Designing a minibinder against a bacterial peptidase M24 domain-containing protein

A leucine stands out among the mostly polar and acidic side chains of this site, which spans a helix and neighbouring loops of a bacterial peptidase M24 domain-containing protein. The binder is a helical miniprotein of 92 residues. Its structures, and every gain, loss or unchanged result described here, are computed estimates, not measurements.

Target sequence: MQSHFFAVQALDNIVKQTFKYIGENIRWALTEHDIAEHIPGRFDRAGLEFDDGPVVAFNEHSSDPHYDPQSGDSAVIRREGWLLIDLWARKKPKFPGQRNISADITWTAKLGEPPSQKQQDVFNAVTGARDAAFQLLENRVLEGDNPQGWELDRAARNVIDKEGYGEYFVHRLGHSLGYEVHSNGVNLDDWETHDTRTVINGVGVTIEPGVYLPEFGIRSEIDVYLGEDGPEVTGNRQTEIVQIETD

Starting binder sequence: MTPVSLLRQMATIDGDEEFLAFLDEVDEDASAEELYLRSHRPVKRFLVRANRRQKRRRRRDGPHTEDAIAFERYKKQFLKSYLAAINRYHHQ

Modelled complex:
């Protein structure tokens, strides 16, 4: 578990540094692909390794939760727009055969003018859903009645439904963390399946609700560890849309 | 009953001597909010450990022993205010 905390702290720093790098270099017409190729250098310098990703999605590309900037459709990140970055990695092993637990985070940012009221409303719905799922997990663990994976998905999805965005939350809430970023453990899922496995103590999971409108998408992703002191968000929670400073 | 006295009853039933010693250092009149703000890690750790131990005891001895019933009653009373304090902190 210490390797996971190392990785998630490094990812928190790297995403912040990446937003800053984009703003400082905006005049060079960098693409989503350029940024996706830049991030692995930061992983390496921070002592991380990765198998695939990251996702860098500008404007309408963020509306596709499965967007891949390596697909050849890469956009120029312009001075005005919406940006989503999803990155995942794990600490490099100290010796052959050591297996480290992955970290996986998603942050969203705005370039140019402040976020629109719609962007702010959707961000609040997504982060409210994220926090509602975490609160259910914490309450149930302290009660001694750990939830099943589908219950967490439903808690987050209910918040997004109440805000009117339910048809745009088009994937499961989250998954277990392991040596691969998508392990075979419990899924936080009442979308594709109905996962009735209990989220047991000692596991790590992602909580990553998203709303994908035609013009932009928002996902906010945190990692949660169920440790001896109950559930813990292991990195930073995004509480405000990042405003990228240019020039 | 105060939140600290509820925890003391639970810890006594559970037999957690280390947590009982910790509670001796806590203000007996501390509110649930004060416990959350000042002592959340020891309290959460106790609850997680005690829940696990009580689950094993219920499997071994059944769910209807006097101790099992009392523990769950004290836990319900304590968590009513303690979860409310946690929820206020997360909903700012």
């Amino acid at each position: 578990m210490q390797s996971h905390f190392f990785a998630v702290q490094a990812l928190d720093n790297i995403v912040k540094q990446t937003f800053k790098y984009i703003g400082e270099n905006i005049r060079w017409a960098l693409t989503e692909h350029d940024i996706a190729e830049h991030i692995p250098g930061r992983f390496d310098r921070a002592g991380l390794e990765f198998d695939d990703g990251p996702v860098v999605a500008f404007n309408e590309h963020s509306s596709d939760p499965h967007y891949d900037p390596q697909s050849g459709d890469s956009a120029v990140i312009r001075r005005e727009g919406w940006l989503l970055i999803d990155l995942w990695a794990r600490k490099k092993p100290k010796f052959p055969g050591q297996r480290n637990i992955s970290a996986d985070i998603t942050w969203t940012a705005k370039l140019g003018e402040p976020p629109s009221q719609k962007q702010q409303d959707v961000f609040n719905a997504v982060t409210g859903a994220r926090d509602a799922a975490f609160q259910l997990l914490e309450n149930r663990v302290l009660e001694g009645d750990n939830p099943q994976g589908w219950e967490l998905d439903r808690a987050a999805r209910n918040v997004i439904d109440k805000e009117g965005y339910g048809e745009y939350f088009v994937h499961r809430l989250g998954h277990s963390l392991g040596y691969e970023v998508h392990s075979n453990g419990v899924n936080l899922d009442d979308w594709e399946t109905h996962d009735t496995r209990t989220v047991i103590n000692g596991v790590g999971v992602t909580i990553e609700p998203g709303v994908y409108l035609p013009e932009f998408g928002i996902r906010s992703e945190i990692d949660v560890y169920l440790g001896e002191d109950g559930p813990e968000v292991t990195g930073n929670r995004q509480t405000e849309i990042v405003q990228i400073e240019t020039d | 009953m105060t939140p600290v006295s509820l925890l003391r009853q639970m810890a006594t039933i559970d037999g957690d001597e280390e947590f009982l010693a910790f509670l001796d250092e806590v203000d007996e009149d501390a509110s649930a909010e004060e416990l959350y703000l000042r002592s959340h890690r020891p309290v959460k750790r106790f609850l997680v450990r005690a829940n696990r131990r009580q689950k094993r005891r219920r499997r071994r001895d059944g769910p209807h022993t006097e101790d099992a019933i009392a523990f769950e009653r004290y836990k319900k009373q304590f968590l009513k205010s303690y979860l409310a304090a946690i929820n206020r902190y997360h909903h700012q």

The leucine is the target's L142; all residues numbered above 92 belong to the target, and the rest to the binder. At the start, K44, L47 and L79 pack around L142. The binder's third helix forms salt bridges from K44 to E138 and from R45 and R49 to E228, while its fourth helix lies against Q135, N139 and E143. Each variant is built on and compared with the working design, the best one so far.

N87L, in the fourth helix, is predicted to be severely damaging. The asparagine packs against Q135 and hydrogen-bonds to it, whereas the leucine finds no lasting contact and the binder shifts position. Leucine is similar in size but has no amide, so this spot probably calls for a polar group.

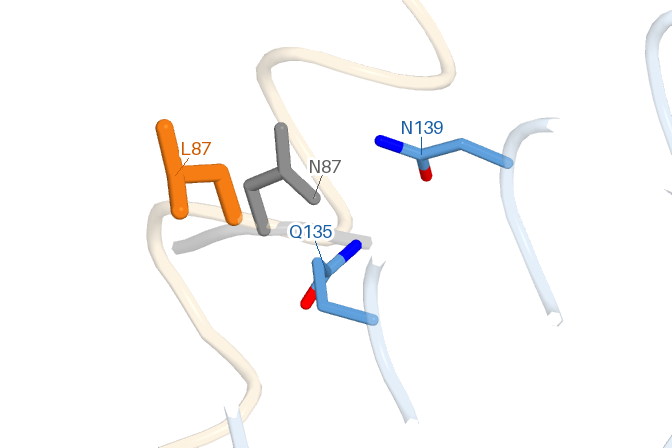
N87L near target Q135 and N139, with the old side chain in gray, the new one in orange and target residues in blue. In every panel, a dashed line is a polar contact in that particular model; the text follows the consensus of the predictions, so the two can differ.

R45Y makes the binder far less likely to bind, by the model. The arginine pairs with E228 and rests against D229; with tyrosine, the complex cannot be modelled with confidence. A stiff, uncharged ring is plausibly a poor substitute for a flexible positive side chain beside this acidic loop.

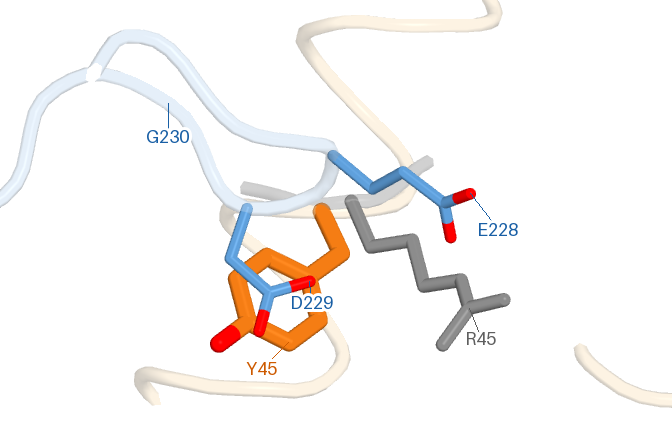
R45Y, overlaid on the earlier design's pose, with target E228, D229 and G230.

R52N and I86A together are predicted to be advantageous. R52 has no stable partner, and the asparagine only grazes N201. I86 brushes Q135, E138 and L142, while the alanine brushes just Q135. The larger changes lie elsewhere: H40 gains a hydrogen bond to E138, and K44 packs against E138 and bonds to the backbone of P231. Meanwhile, R45 loses its salt bridge to E228 and N87 lets go of Q135. The interface seems to resettle, though this variant cannot show which edit is responsible. Both enter the working design.

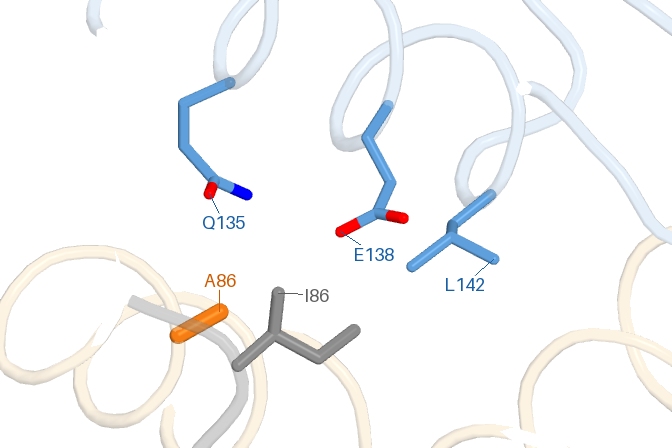
I86A with target Q135, E138 and L142.

With H90G, in the loop after the fourth helix, the binder is more likely to bind, by the model. The histidine packs against D131 and Q135, and the glycine only skims Q135 and R237. Reduced contact does not explain a gain, but glycine may relieve crowding or let the tail bend more easily. The edit is carried forward.

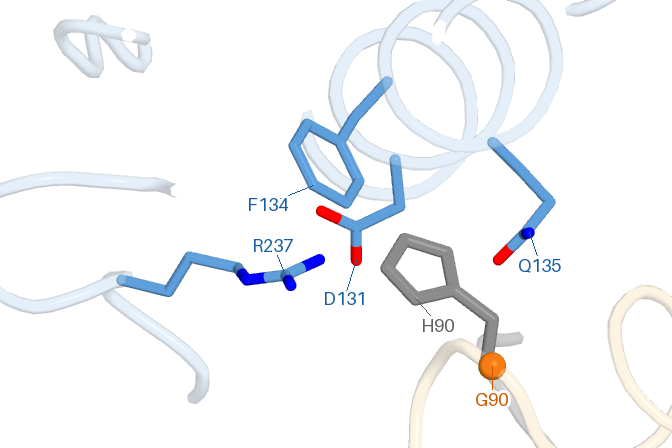
H90G with target D131, F134, Q135 and R237.

Combining R49K with N51W is predicted to be highly damaging, and leaves no reliable model of the complex. In the working design, R49 forms salt bridges with E228 and D229, while N51 hydrogen-bonds to the backbone of V141 and L142 and packs against G144. Lysine keeps the charge but lacks arginine's broad bonding group, and tryptophan puts a large ring where a small amide meets the target's backbone. Either could be the cause.

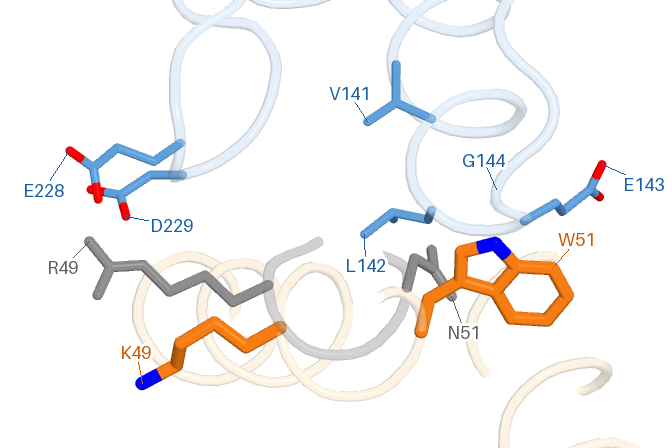
N51W and R49K with target V141, L142, E143, G144, E228 and D229.

N52R, which restores the starting residue, is predicted to be tolerated. In place of the asparagine's faint contact with N201, the arginine packs against E228 and hydrogen-bonds to its backbone, without a clear benefit. Since the reversal costs little, I86A is probably the useful half of the earlier pair. The working design keeps N52.

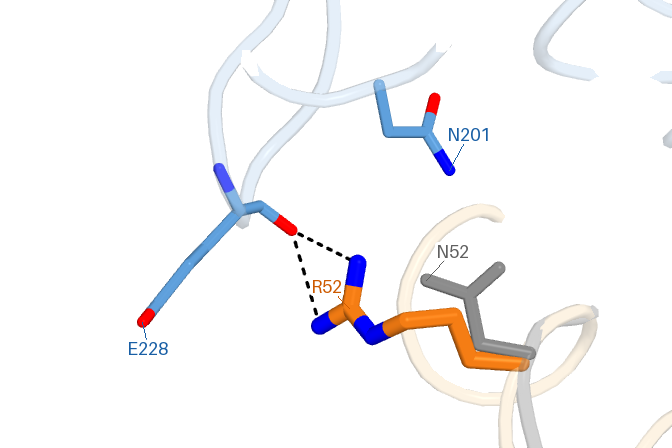
N52R with target N201 and E228.

The variant carrying R49Q and N52H is less likely to bind, by the model. Glutamine gives up the arginine's salt bridges to E228 and D229 and only just reaches E228, while histidine loses the marginal contact with N201. The missing positive charge is the likelier explanation, although neither edit is tested alone.

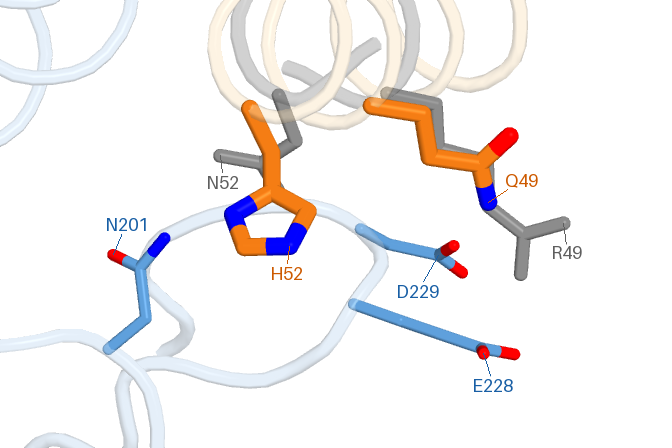
R49Q and N52H with target N201, E228 and D229.

E28P leaves the predicted binding about the same. Neither residue makes steady contact with the target from this binder loop, which appears to accept proline's rigid backbone. H40 picks up some packing against E138, but the edit is not kept.

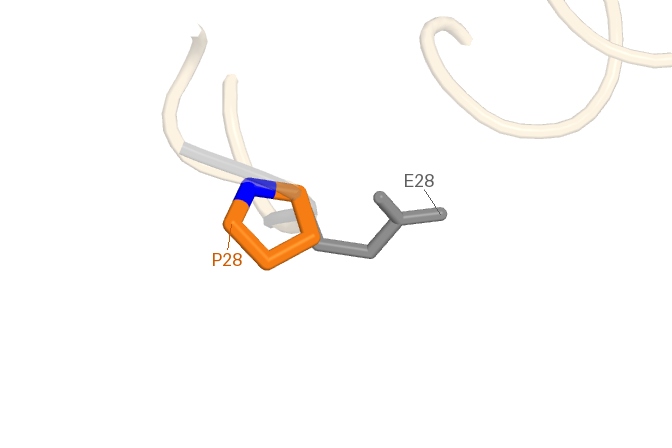
E28P, with no target residue near enough to be drawn.

Together, N52R and I69E are predicted to be tolerated. The arginine again trades a light touch on N201 for a hydrogen bond to the E228 backbone. Position 69, in the fourth helix, has no steady target partner as either isoleucine or glutamate, which may be why the new charge matters little. Neither edit is adopted.

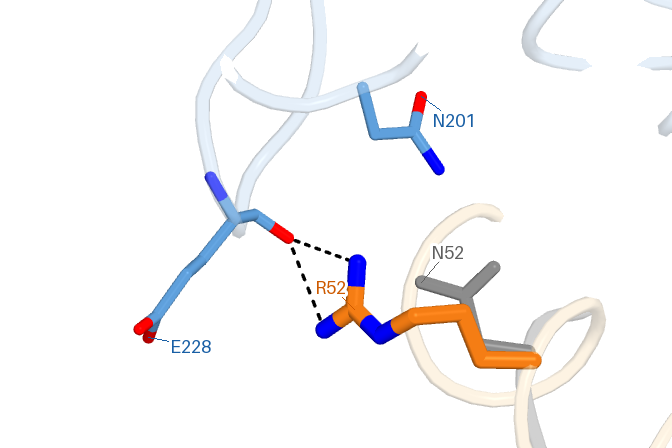
N52R with target N201 and E228.

For N52Y with L79Y, the prediction is severe damage. N52 is only loosely involved, near N201, but L79 packs directly against L142 and E143. With both tyrosines present, the model cannot place the binder confidently. A bulky ring at the closely packed position 79 is a reasonable suspect, though the pair leaves that open.

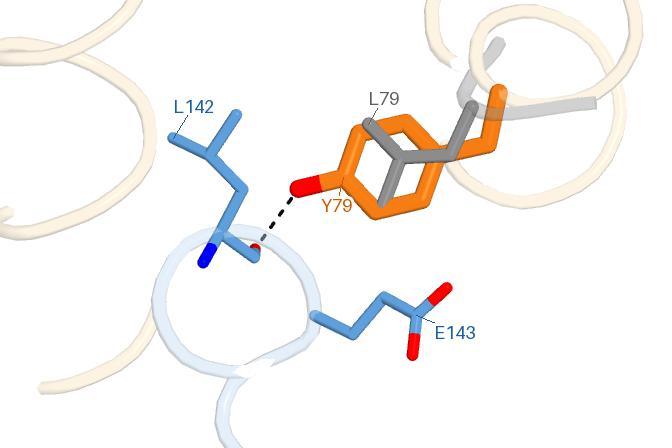
L79Y with target L142 and E143.

R59E is about as likely to bind as the working design, by the model, and is set aside. Neither side chain engages the target from this part of the third helix. Charge therefore seems to count where it meets a partner, and not everywhere along the helix.

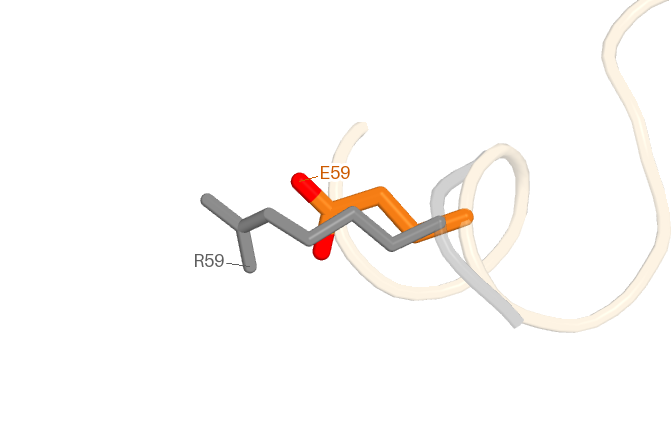
R59E, with no target residue within drawing range.

V43I is also predicted to be tolerated. Although position 43 is next to K44 in sequence, neither valine nor isoleucine holds a contact with the target, so the extra carbon presumably has little to disturb. The valine stays.

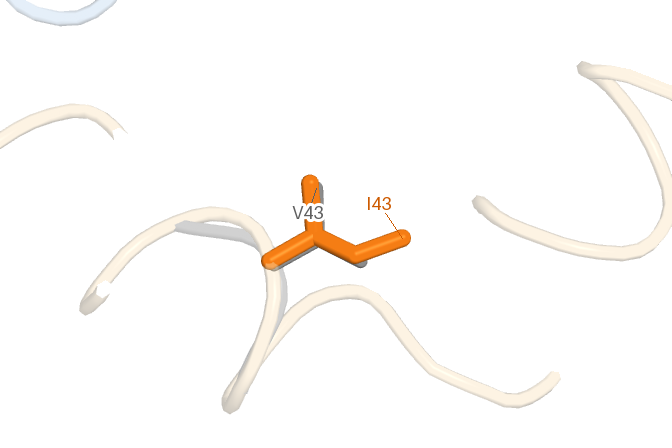
V43I, with no target residue close enough to show.

On its own, L79F is predicted to be strongly damaging. Phenylalanine packs against L142 and E143 just as leucine does, and K44 even adds packing against D229, so the contacts do not account for the loss. Taken with the tyrosine variant, it suggests that an aromatic ring is the wrong size or shape here.

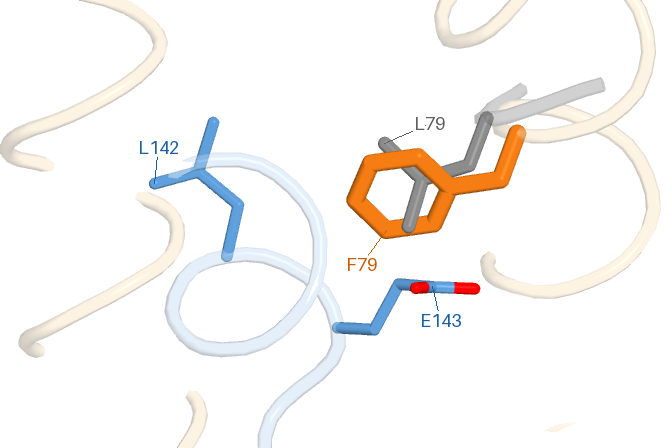
L79F with target L142 and E143.

A86V has a neutral predicted effect. The alanine lightly touches Q135 and N139, whereas the valine packs against E138. Around it, R41 gains a salt bridge to D229, R45 regains one to E228, and L83 packs against L142. In exchange, H40 loses its bond to E138, and K44 loses its packing on E138 and its bond to P231. The two arrangements appear to balance, and alanine is retained.

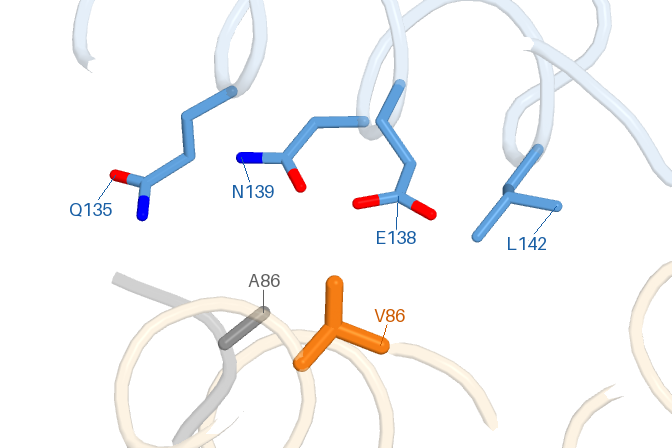
A86V with target Q135, E138, N139 and L142.

The model treats L47F as tolerated. Both side chains pack against L142, so this side of the target's leucine apparently has room for a ring. New packing of H40 on E138 and K44 on D229 comes with the loss of V48's contacts with D229 and G230 and of R49's salt bridge to D229. The working design is unchanged.

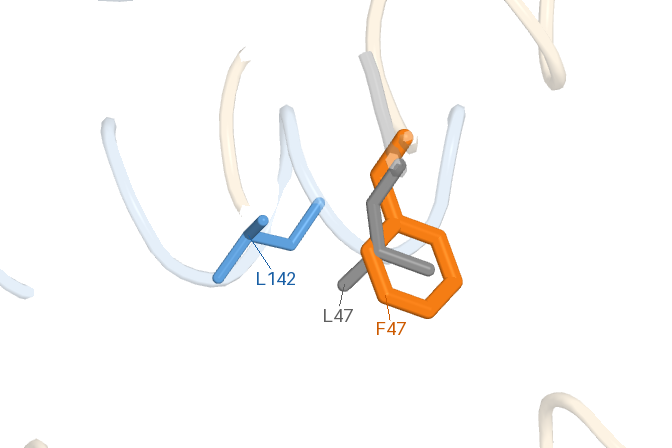
L47F with target L142.

K44A paired with A86D is predicted to be damaging. The lysine packs against E138 and L142, forms a salt bridge with E138 and bonds to the P231 backbone; alanine only brushes L142, E228 and D229. At 86, aspartate turns alanine's light contacts into a hydrogen bond with Q135, but presses its negative charge against E138. V48 also leaves D229 and G230, and R49 loses D229, while new contacts from K55 to G144, L83 to L142 and N87 to Q135 do not compensate. Both edits plausibly make the surroundings of E138 less favorable, and their shares cannot be separated.

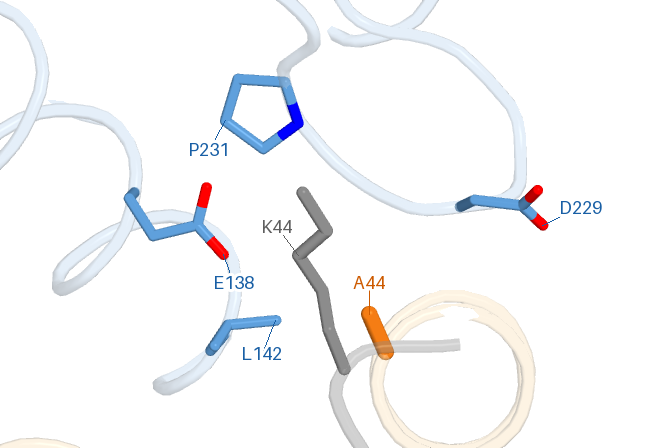
K44A with target E138, L142, D229 and P231.

With V48I, the binder is much less likely to bind, by the model. Valine packs against D229 and G230, while isoleucine keeps D229 but exchanges G230 for V141. So large a loss from one added carbon suggests a tight fit against the target's loop.

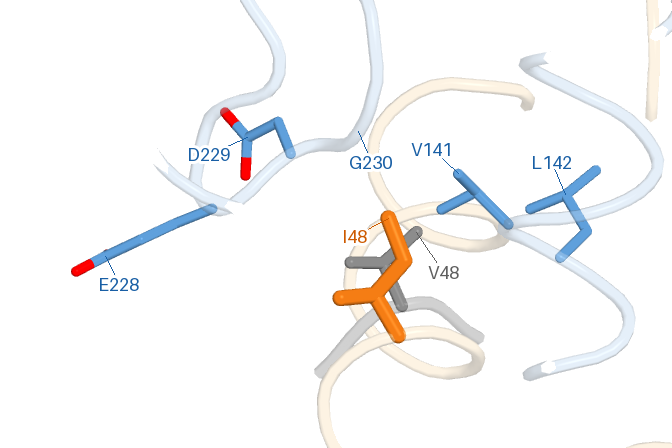
V48I with target V141, L142, E228, D229 and G230.

The best design overall carries R52N, I86A and H90G. It has a confidently modelled interface and is predicted to be far more likely to bind than the starting design.

Final binder sequence: MTPVSLLRQMATIDGDEEFLAFLDEVDEDASAEELYLRSHRPVKRFLVRANNRQKRRRRRDGPHTEDAIAFERYKKQFLKSYLAAANRYGHQ

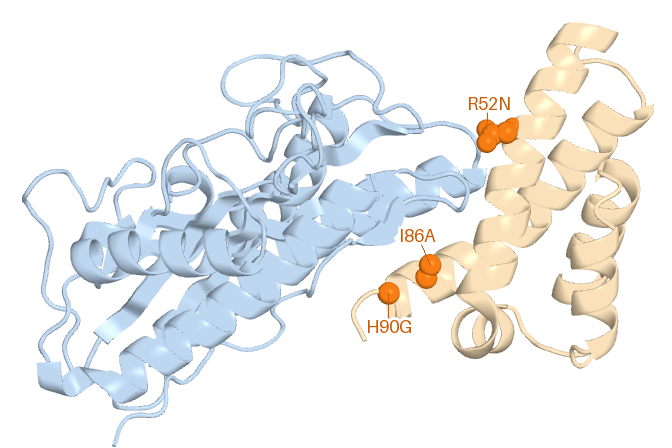
The final complex, with the target in pale blue, the binder in pale orange and side chains that differ from the start as orange spheres.

The predictions favor a binder that surrounds the target's L142 with nonpolar packing from L47, L79, Y82 and the stem of K44, with L83 alongside on N139 and E143. Size matters: position 47 accepts leucine or phenylalanine, but 79 prefers leucine to a ring, and 48 prefers valine to isoleucine against D229 and G230.

Around that core, the model favors positive side chains facing the target's acids: K44 at E138, supported by a hydrogen bond from H40, and R45 and R49 at the E228–D229 loop. Small amides suit positions 51 and 87, with N51 bonding to the backbone of V141 and L142, and N87 to N139 in the final design. K75 adds a bond to the backbone of E143. Near Q135, the predictions favor little bulk, with alanine or valine at 86 and glycine at 90.

The changes to avoid, by these predictions, are rings at 45 or 79, a larger residue at 48 and leucine at 87. Losing the charge at 44 or 49, placing an acid beside E138 and putting tryptophan at 51 also look risky, though each appears only alongside another edit. Positions 28, 43, 59 and 69 make no steady target contact and accept the substitutions tried, as 52 accepts either asparagine or arginine.